# An antibody Fv against a helical face of hemerythrin

The surface covered by the binder was a largely helical face of a hemerythrin from Gammaproteobacteria, together with a loop near the amino terminus. Acidic side chains lay there beside patches of aliphatic and aromatic residues. The binder was an antibody Fv, and each trial applied one or more replacements to the working design, the best variant up to that point. All structures and binding effects described here were predicted by computation, and none was measured experimentally.

Target sequence: MSEDFLELPVAFMNADHAEFVQALAELEQLLESGDTAAVGPAFERLLEHTREHFGREEAAMEQIQFPPYRAHKGEHERVLGVMEQILAQWQAAPDSERMQGYIEDMRGWFHQHLDTMDRVTSVWLARNGIE

Starting design: VH: QVQLKESGPGLVAPSQSLSITCTVSGFSMNILRMSWIRQPPGKGLEWLGVIRVFFEDDYNSAFLSRLSISKDNSKSQVFLKMNSLQTDDTAIYYCVRLRSERLLVWGAGTTVTVSS VL: DVLMTQTPLSLPVSLGDQASISCRSSQSLLYFDGKNYLEWYLQKPGQSPQLLIYKASNRLSGVPDRFSGSGSGTDFTLKINRVEAEDLGLYYCFQAVKYPYTFGGGTKLEIK

The predicted pose of the binder on its target:
């Protein structure tokens, strides 16, 4: 078995998580290179992916009547709210240092979320035959 | 130029609480990501936690029950508070600017000795 | 927690020698983006630690090219091609993949 902490027993979650990480890396590269015109559109794509990603997890949790569903969904809603605020602030007044801080915070949140809520959820989903 | 300066109590009795202040200059508090790290005498470095801009702070689980990190943006200060001190909490305490998972700017550290 | 094991604990050298320090992690440090989030720090006597190498092999701007990092997964190495007096001190590896972030136990680079 791989020692990669990204491996959960549910394949669609692993795929969504990999895409999320790649999208964050792309955003960071755009900021580092100074390509600020591309940052907004890239963040919009990340936000749309994240909505779809969270939606898939929530639908799966709902299907199995996952007991911690409300706590997990609530965290997703909070994160989407922060992301929407970040995008709006960027569109009104681009600030590369502030966006870099968001990306770093999102990466830290993702690590914790994957290792806590997503890991528990994925075990329950796998037990109920969801892939 | 970013500068970080820790100030703390120096000597603290066992079972008491520790409060350390990190004063930040040359950098905006509203984008500051920062970690607290300590170094016990003759031992290695130990990560205590991170304060974030837009998400919940995270703590080393070994300290979760007795450690809190907070900030006051108007004073350009970050705080470390630790309860129930014991002698093995004696260490140099550092505040450190974190960027892209790199510990880029370290304060000089403040020594805290826990002794009766 | 990810355990970081450094060897040797003490590394006596003569100036001009090549020095090599090993860091082994209990879990892979390879992140989703294909990069290994392993860092090397130097703490000179009486100073705070300073970053030398990030993402296993990238030198921070201003770090001399006699420092090089290599490795992947769980095994990493820091090499100093020709040790100078300013290189003496404590070296730490650090993983930034999983909370709590953790350091190796340190390697003291010192004169024979």
């Amino acid at each position: 078995m791989s020692e990669d902490f990204l491996e959960l027993p549910v394949a669609f979650m692993n795929a969504d998580h990999a895409e999320f990480v790649q999208a964050l890396a792309e955003l960071e590269q755009l900021l580092e290179s100074g390509d600020t015109a591309a940052v907004g559109p890239a963040f919009e794509r990340l936000l749309e992916h994240t909505r779809e990603h969270f939606g898939r997890e929530e639908a799966a949790m709902e299907q199995i009547q996952f007991p911690p569903y409300r706590a997990h969904k609530g965290e997703h809603e909070r994160v989407l709210g922060v992301m929407e605020q970040i995008l709006a602030q960027w569109q009104a007044a681009p600030d590369s240092e502030r966006m870099q801080g968001y990306i770093e915070d999102m990466r830290g949140w993702f690590h914790q979320h994957l290792d806590t809520m997503d890991r528990v959820t994925s075990v329950w989903l796998a037990r109920n035959g969801i892939e | 130029q970013v500068q970080l300066k820790e100030s703390g109590p120096g000597l603290v009795a066992p079972s008491q609480s520790l409060s350390i202040t990190c004063t930040v200059s040359g950098f905006s508090m509203n984008i500051l990501r920062m970690s607290w790290i300590r170094q016990p005498p003759g031992k290695g470095l130990e990560w205590l936690g991170v304060i974030r801009v837009f998400f919940e702070d995270d703590y080393n689980s070994a300290f979760l029950s007795r450690l809190s990190i907070s900030k006051d943006n108007s004073k350009s200060q970050v705080f470390l508070k630790m309860n129930s001190l014991q002698t093995d909490d004696t260490a140099i305490y550092y505040c450190v600017r974190l960027r892209s998972e790199r510990l880029l700017v370290w304060g000089a550290g403040t020594t805290v000795t826990v002794s009766s | 927690d990810v355990l970081m094991t450094q060897t040797p604990l003490s590394l006596p050298v003569s100036l001009g020698d090549q020095a090599s320090i090993s860091c082994r992690s209990s879990q892979s440090l390879l992140y989703f983006d294909g990069k290994n989030y392993l860092e090397w720090y130097l703490q000179k006597p009486g100073q705070s630690p300073q970053l030398l190498i990030y993402k296993a092999s990238n030198r921070l701007s201003g770090v001399p090219d006699r420092f090089s990092g290599s490795g992947s997964g769980t095994d990493f190495t820091l090499k100093i091609n020709r040790v100078e007096a300013e290189d003496l001190g404590l070296y730490y590896c650090f993983q930034a993949v999983k909370y709590p972030y953790t350091f190796g136990g340190g390697t003291k680079l010192e004169i024979k």

Numbering is sequential along each chain. Binder residues carry the prefix VH or VL, and all others belong to the target.

At the start, VH Arg33 and VH Arg99 paired with an acidic stretch formed by Glu97, Glu104 and Asp105. VH Phe54 and VH Phe55 lay against a hydrophobic region around Tyr102 and Trp109, while the VL loops reached Leu6, Val21 and His111.

## The CDR-L1 tip and the CDR-H3 edge

In trial 1, VL F32V gave higher predicted affinity and was kept. The phenylalanine in CDR-L1 had spread across Leu6, His17, Val21, Phe110 and Leu114, whereas valine retained only Val21. VL Tyr99 gained contact with Gly108, and VL Val97 lost its backbone hydrogen bond to His111. The ring may have been too bulky for this patch, but the contacts alone did not explain the gain.

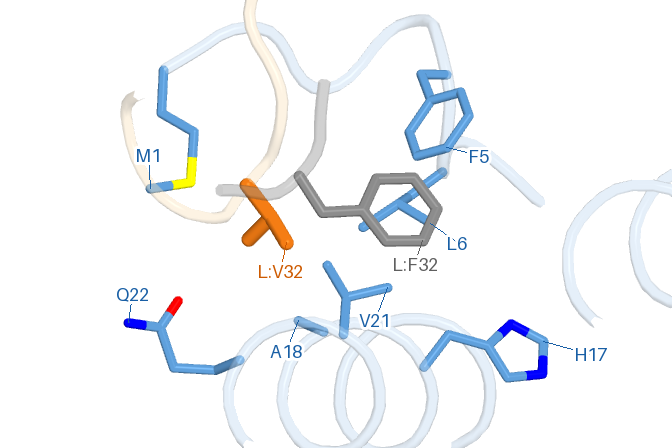
VL F32V near Leu6, His17 and Val21, with the old side chain in gray, the new one in orange and target residues in blue. Each close-up shows one of several predicted models, with close polar atoms joined by dashes; the discussion ignores those that don't recur across predictions.

Trial 2, VH S100R/VL V32L, improved predicted binding. In CDR-H3, arginine gave up the serine's side-chain hydrogen bond to Glu104, kept the bond to Gln100 and the backbone bond to Glu104, and formed a salt bridge with Glu32. The leucine added contact with Leu6 and a backbone hydrogen bond to Gln22. A long cation plausibly suited the acidic edge, and a mid-sized aliphatic group the nonpolar patch, though their contributions could not be separated. Both entered the working design.

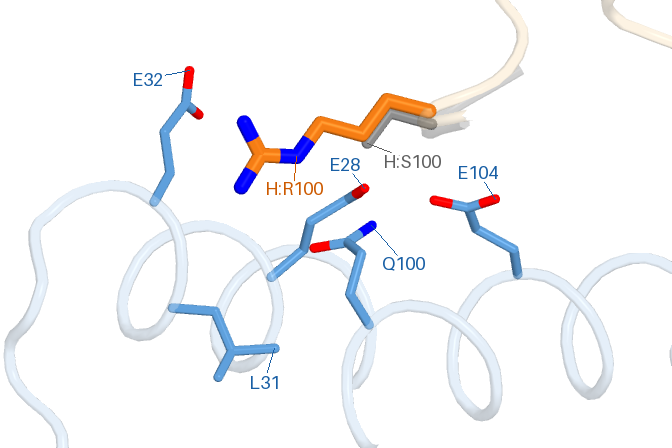
VH S100R with Glu28, Glu32, Gln100 and Glu104 of the target.

VH R52H/R100Y, in trial 3, was computed to be unfavorable and was discarded. The histidine in CDR-H2 still hydrogen-bonded to Asp105 but no longer reached Gly108. Tyrosine stayed against Gln100 but could not maintain the salt bridge to Glu32. Either loss of positive charge could have mattered on this acidic surface.

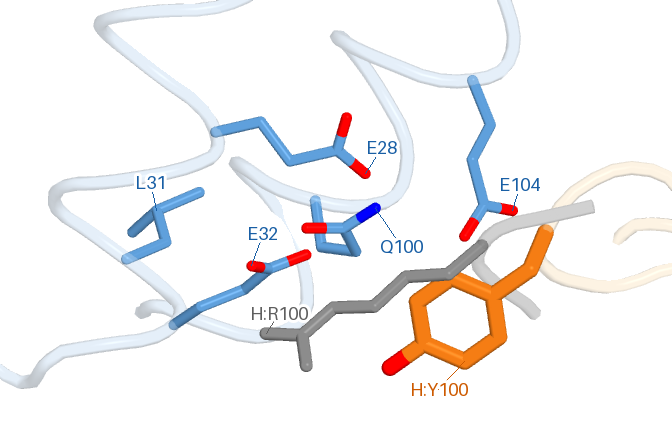
VH R100Y beside Glu32, Gln100 and Glu104.

Trial 4 paired VH R100K/VL Y99F, and predicted affinity was lower, so neither was kept. Lysine preserved the Glu32 salt bridge but lacked the hydrogen bond to Gln100. In CDR-L3, phenylalanine settled against Gly108, which the tyrosine had only grazed. Arginine may therefore have offered more than charge, although the VL replacement could also have been responsible.

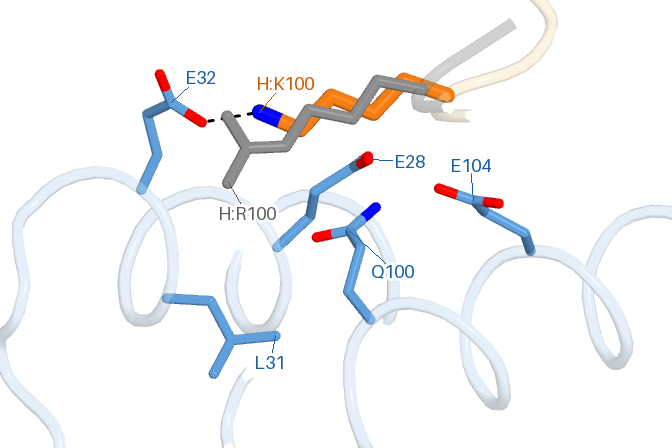
VH R100K shown with Glu32, Gln100 and Glu104.

## CDR-H1 and the aromatic tip of CDR-H2

With VH R33Y/F55E in trial 5, predicted binding was greatly reduced, and the pair was rejected. No reliable binding geometry emerged for the variant. In the working design, VH Arg33 had formed salt bridges with Glu104 and Asp105, and VH Phe55 had rested against Arg78, Tyr102, Asp105, Met106 and Trp109. Removing a complementary charge and placing a carboxylate on a largely nonpolar patch beside Asp105 were both plausible causes.

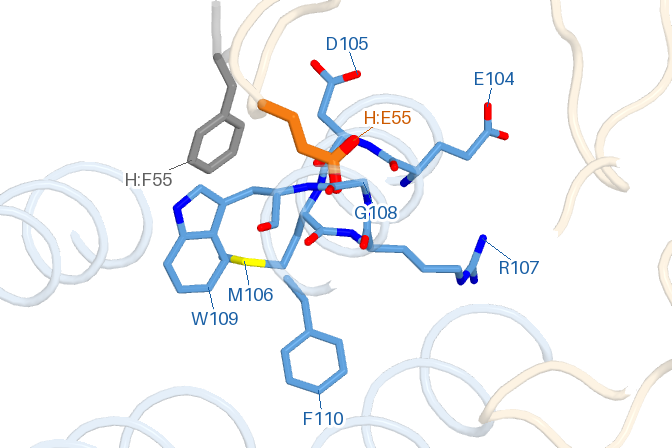
VH F55E laid onto the earlier design's pose, near Asp105, Met106 and Trp109.

Trial 6, VH F54E, lowered predicted affinity and was set aside. Glutamate kept the backbone hydrogen bond to Asp105 and contact with Tyr102, but lost the ring's packing against Ile86, Arg98, Gly101 and Asp105. A charged group probably covered this surface less well than an aromatic one.

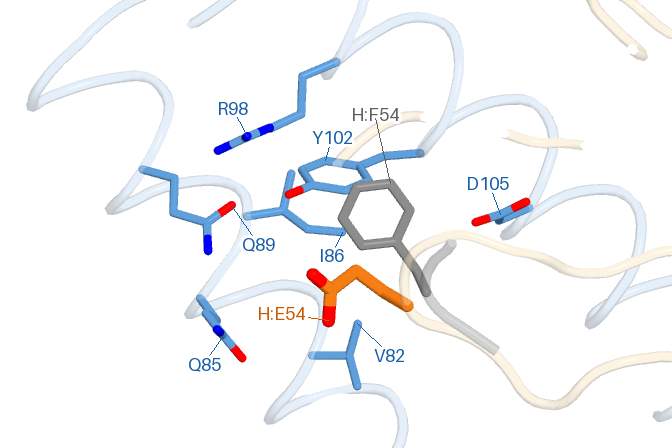
VH F54E among Ile86, Arg98, Tyr102 and Asp105.

In trial 7, VH L32Y was computed to be favorable and joined the working design. The leucine in CDR-H1 had made no persistent contact with the target, while tyrosine hydrogen-bonded to Glu97, presumably through its longer reach and hydroxyl group. Salt bridges also rearranged: VH Glu56 paired with Arg78 and VH Arg99 with Glu104, while VH Arg33 released Asp105 and VH Arg97 released Glu97.

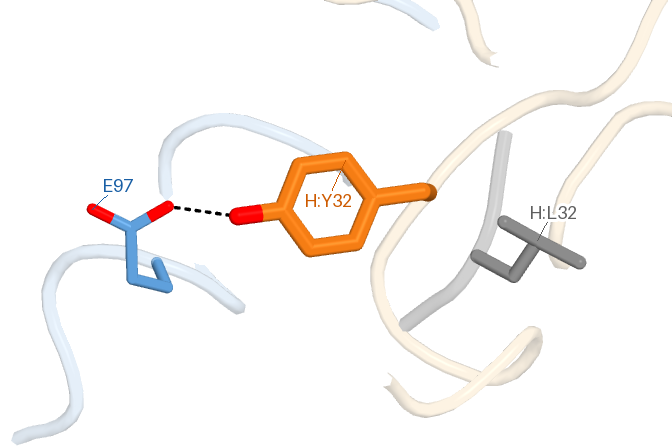
VH L32Y and the target's Glu97.

Trial 8 introduced VH F55L, for which predicted affinity was much lower. The phenylalanine had lain against Asp105, Met106 and Trp109, and the leucine variant could not be placed on the target with confidence. Hydrophobicity alone seemed insufficient, suggesting a need for the size or flat face of the ring. Phenylalanine was retained.

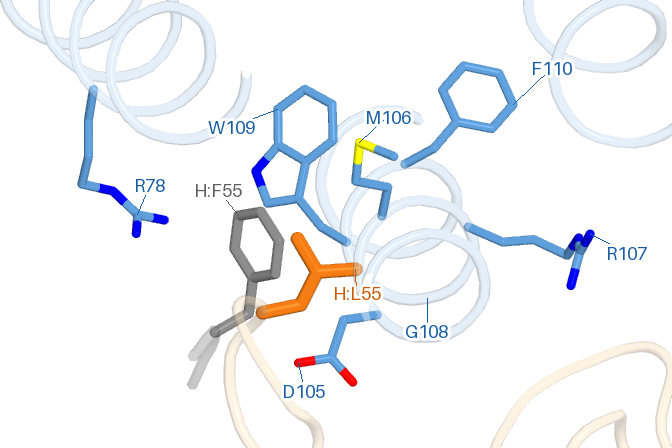
VH F55L superimposed on the earlier design's pose, beside Asp105, Met106 and Trp109.

VH R33Y alone, in trial 9, sharply reduced predicted binding and was dropped. The variant had no dependable pose, but a neutral ring could not have reproduced the arginine's salt bridge with Glu104. This replacement might thus have sufficed for the result of trial 5, leaving the separate effect of VH F55E unknown.

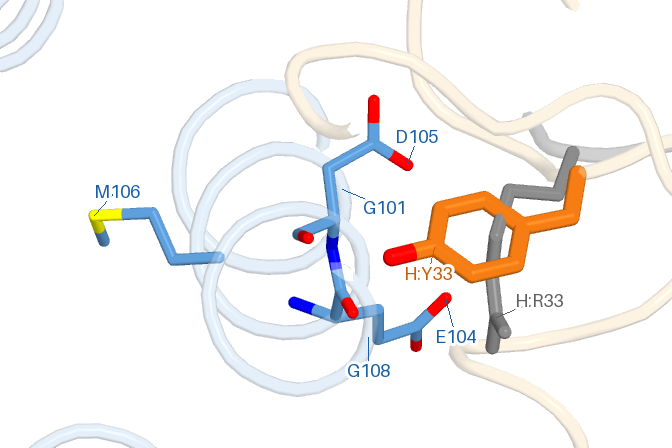
VH R33Y laid onto the earlier design's pose, near Glu104 and Asp105.

Trial 10, VH F54S/VL D33G, was computed to be strongly unfavorable and was not adopted. Its binding geometry was again uncertain. Serine removed the ring that had covered Ile86, Tyr102 and Asp105, while glycine replaced a CDR-L1 aspartate that had only brushed Val21, Gln22 and Ala25. A cost from losing the ring would agree with trial 6, but added loop flexibility could also have contributed.

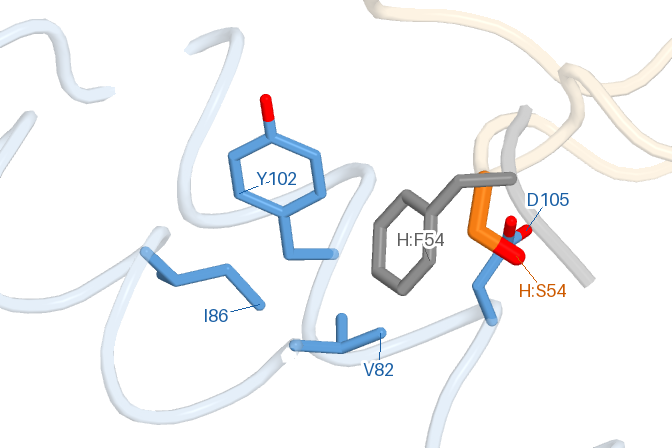
VH F54S on the earlier design's pose, with Val82, Ile86, Tyr102 and Asp105.

In trial 11, VH R33G gave far lower predicted affinity, and arginine stayed. Glycine made no lasting target contact, so the Glu104 salt bridge disappeared. VH Arg52 also lost its packing against Asp105 and Gly108, and VH Val53 its backbone hydrogen bond to Asp105. Since neither a large nor a minimal neutral residue served, the arginine's charge and reach probably helped seat both loops.

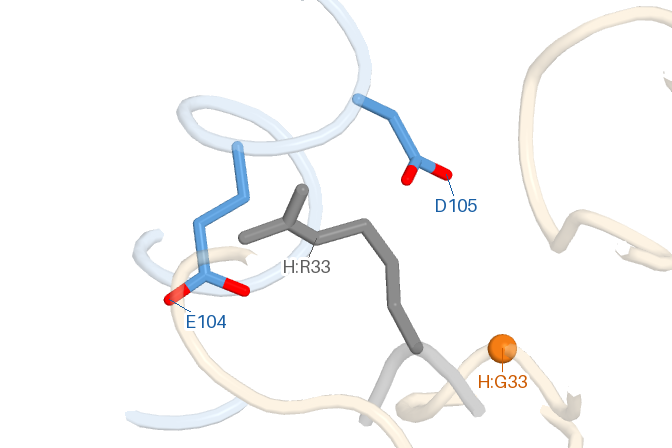
VH R33G opposite Glu104 and Asp105.

## CDR-L1 and the surroundings of Arg107

VL D33E, in trial 12, greatly reduced predicted binding and was rejected. Aspartate had lightly touched Val21, Gln22 and Ala25, and glutamate made similarly marginal contact with Ala25 and Gln29. Elsewhere, the salt bridges from VH Glu56 to Arg78 and from VH Arg102 to Glu32 were lost, as was contact between VL Tyr31 and Leu6. The local contacts did not account for so large an effect.

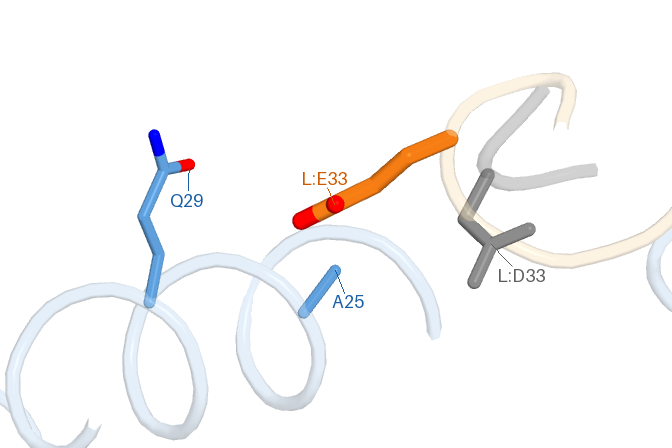
VL D33E near Ala25 and Gln29, with the old binder laid onto the new pose.

Trial 13 combined VH D58T/E101N, which was computed to be highly unfavorable and was discarded. VH position 58 remained at the fringe of Gln112. VH Glu101 had loosely approached Glu104 and Arg107, while asparagine approached only Glu104. Losing negative charge near Arg107 may have mattered, but such faint contacts explained little, and neither replacement was tested alone.

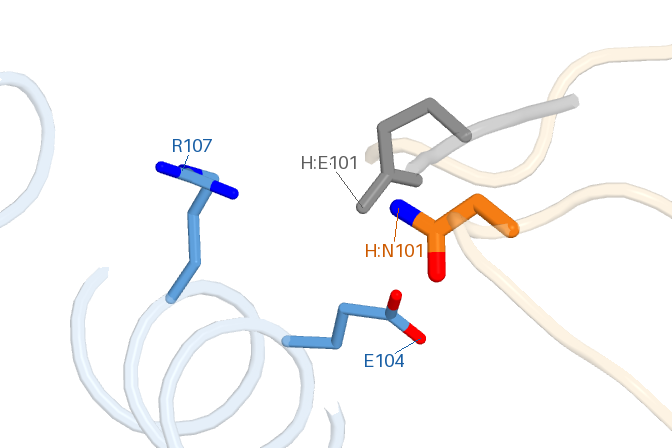
VH E101N with Glu104 and Arg107.

For VH R100S/VL L32I in trial 14, predicted affinity was much lower, and the working design stood. Serine hydrogen-bonded to Glu104 but lost the arginine's salt bridges with Glu28 and Glu32 and its bond to Gln100. Isoleucine touched Phe5 and Ala18 as well as Leu6 and Val21, yet lacked the backbone bond to Gln22. The result was consistent with a preference for VH Arg100, without isolating it.

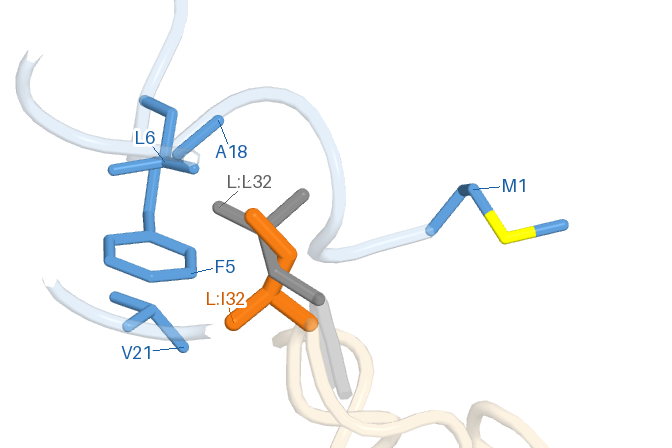
VL L32I among Phe5, Leu6, Ala18 and Val21.

In trial 15, VL Y31D improved predicted binding and was kept. The tyrosine had lain against Leu6, Val21, Arg107 and His111. Aspartate gave up that packing, preserved the hydrogen bond to His111 and formed a salt bridge with Arg107, suggesting that charge pairing was worth more here than bulk. VH Arg52 also gained a salt bridge with Asp105, and VH Asp58 a hydrogen bond to Gln112. The VH Glu56 and VH Arg102 salt bridges were lost, as in trials 12 to 14, so their loss alone was unlikely to explain those declines.

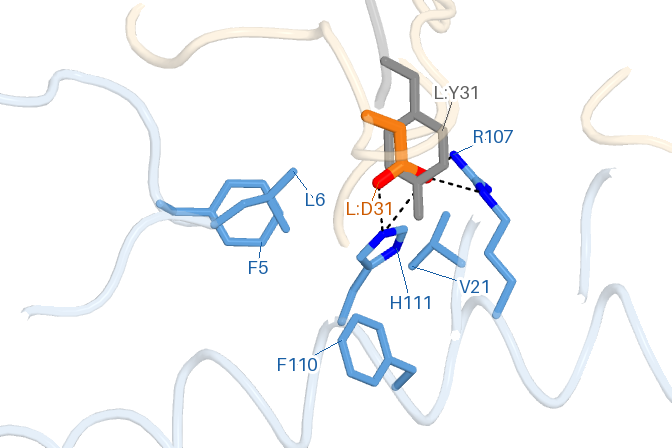
VL Y31D beside Leu6, Val21, Arg107 and His111.

## The interface as a whole

The best design was that of trial 15, which carried VH L32Y/S100R and VL Y31D/F32L relative to the start. Its predicted affinity was much higher than that of the starting design, and its interface was modelled with confidence.

Final design: VH: QVQLKESGPGLVAPSQSLSITCTVSGFSMNIYRMSWIRQPPGKGLEWLGVIRVFFEDDYNSAFLSRLSISKDNSKSQVFLKMNSLQTDDTAIYYCVRLRRERLLVWGAGTTVTVSS VL: DVLMTQTPLSLPVSLGDQASISCRSSQSLLDLDGKNYLEWYLQKPGQSPQLLIYKASNRLSGVPDRFSGSGSGTDFTLKINRVEAEDLGLYYCFQAVKYPYTFGGGTKLEIK

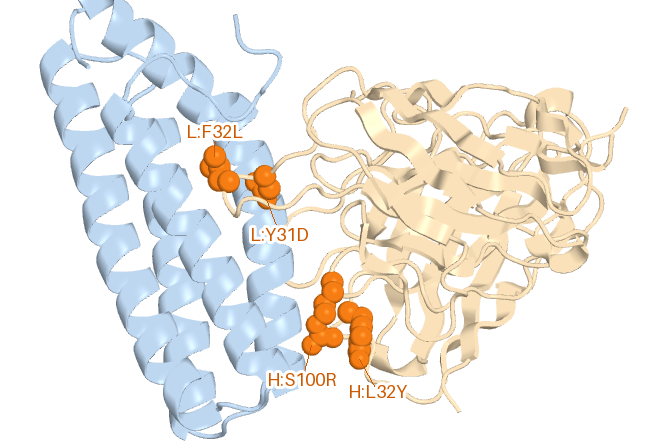
The final complex, with the target in pale blue, the binder in pale orange and side chains that differ from the start as orange spheres.

The predictions favored positive charge facing the target's acidic residues, most clearly VH Arg33 against Glu104 and, on the evidence of paired replacements, VH Arg100 against Glu32. They favored aromatic rings at VH positions 54 and 55 to cover Ile86, Tyr102, Met106 and Trp109, and a hydrogen-bonding tyrosine at VH position 32 for Glu97. In VL, they favored aspartate at position 31 to meet Arg107 and His111, and an aliphatic residue such as leucine at position 32 over Val21. They weighed against neutral residues at VH position 33, a carboxylate at VH position 54, and even the conservative-looking replacements VH F55L and VL D33E.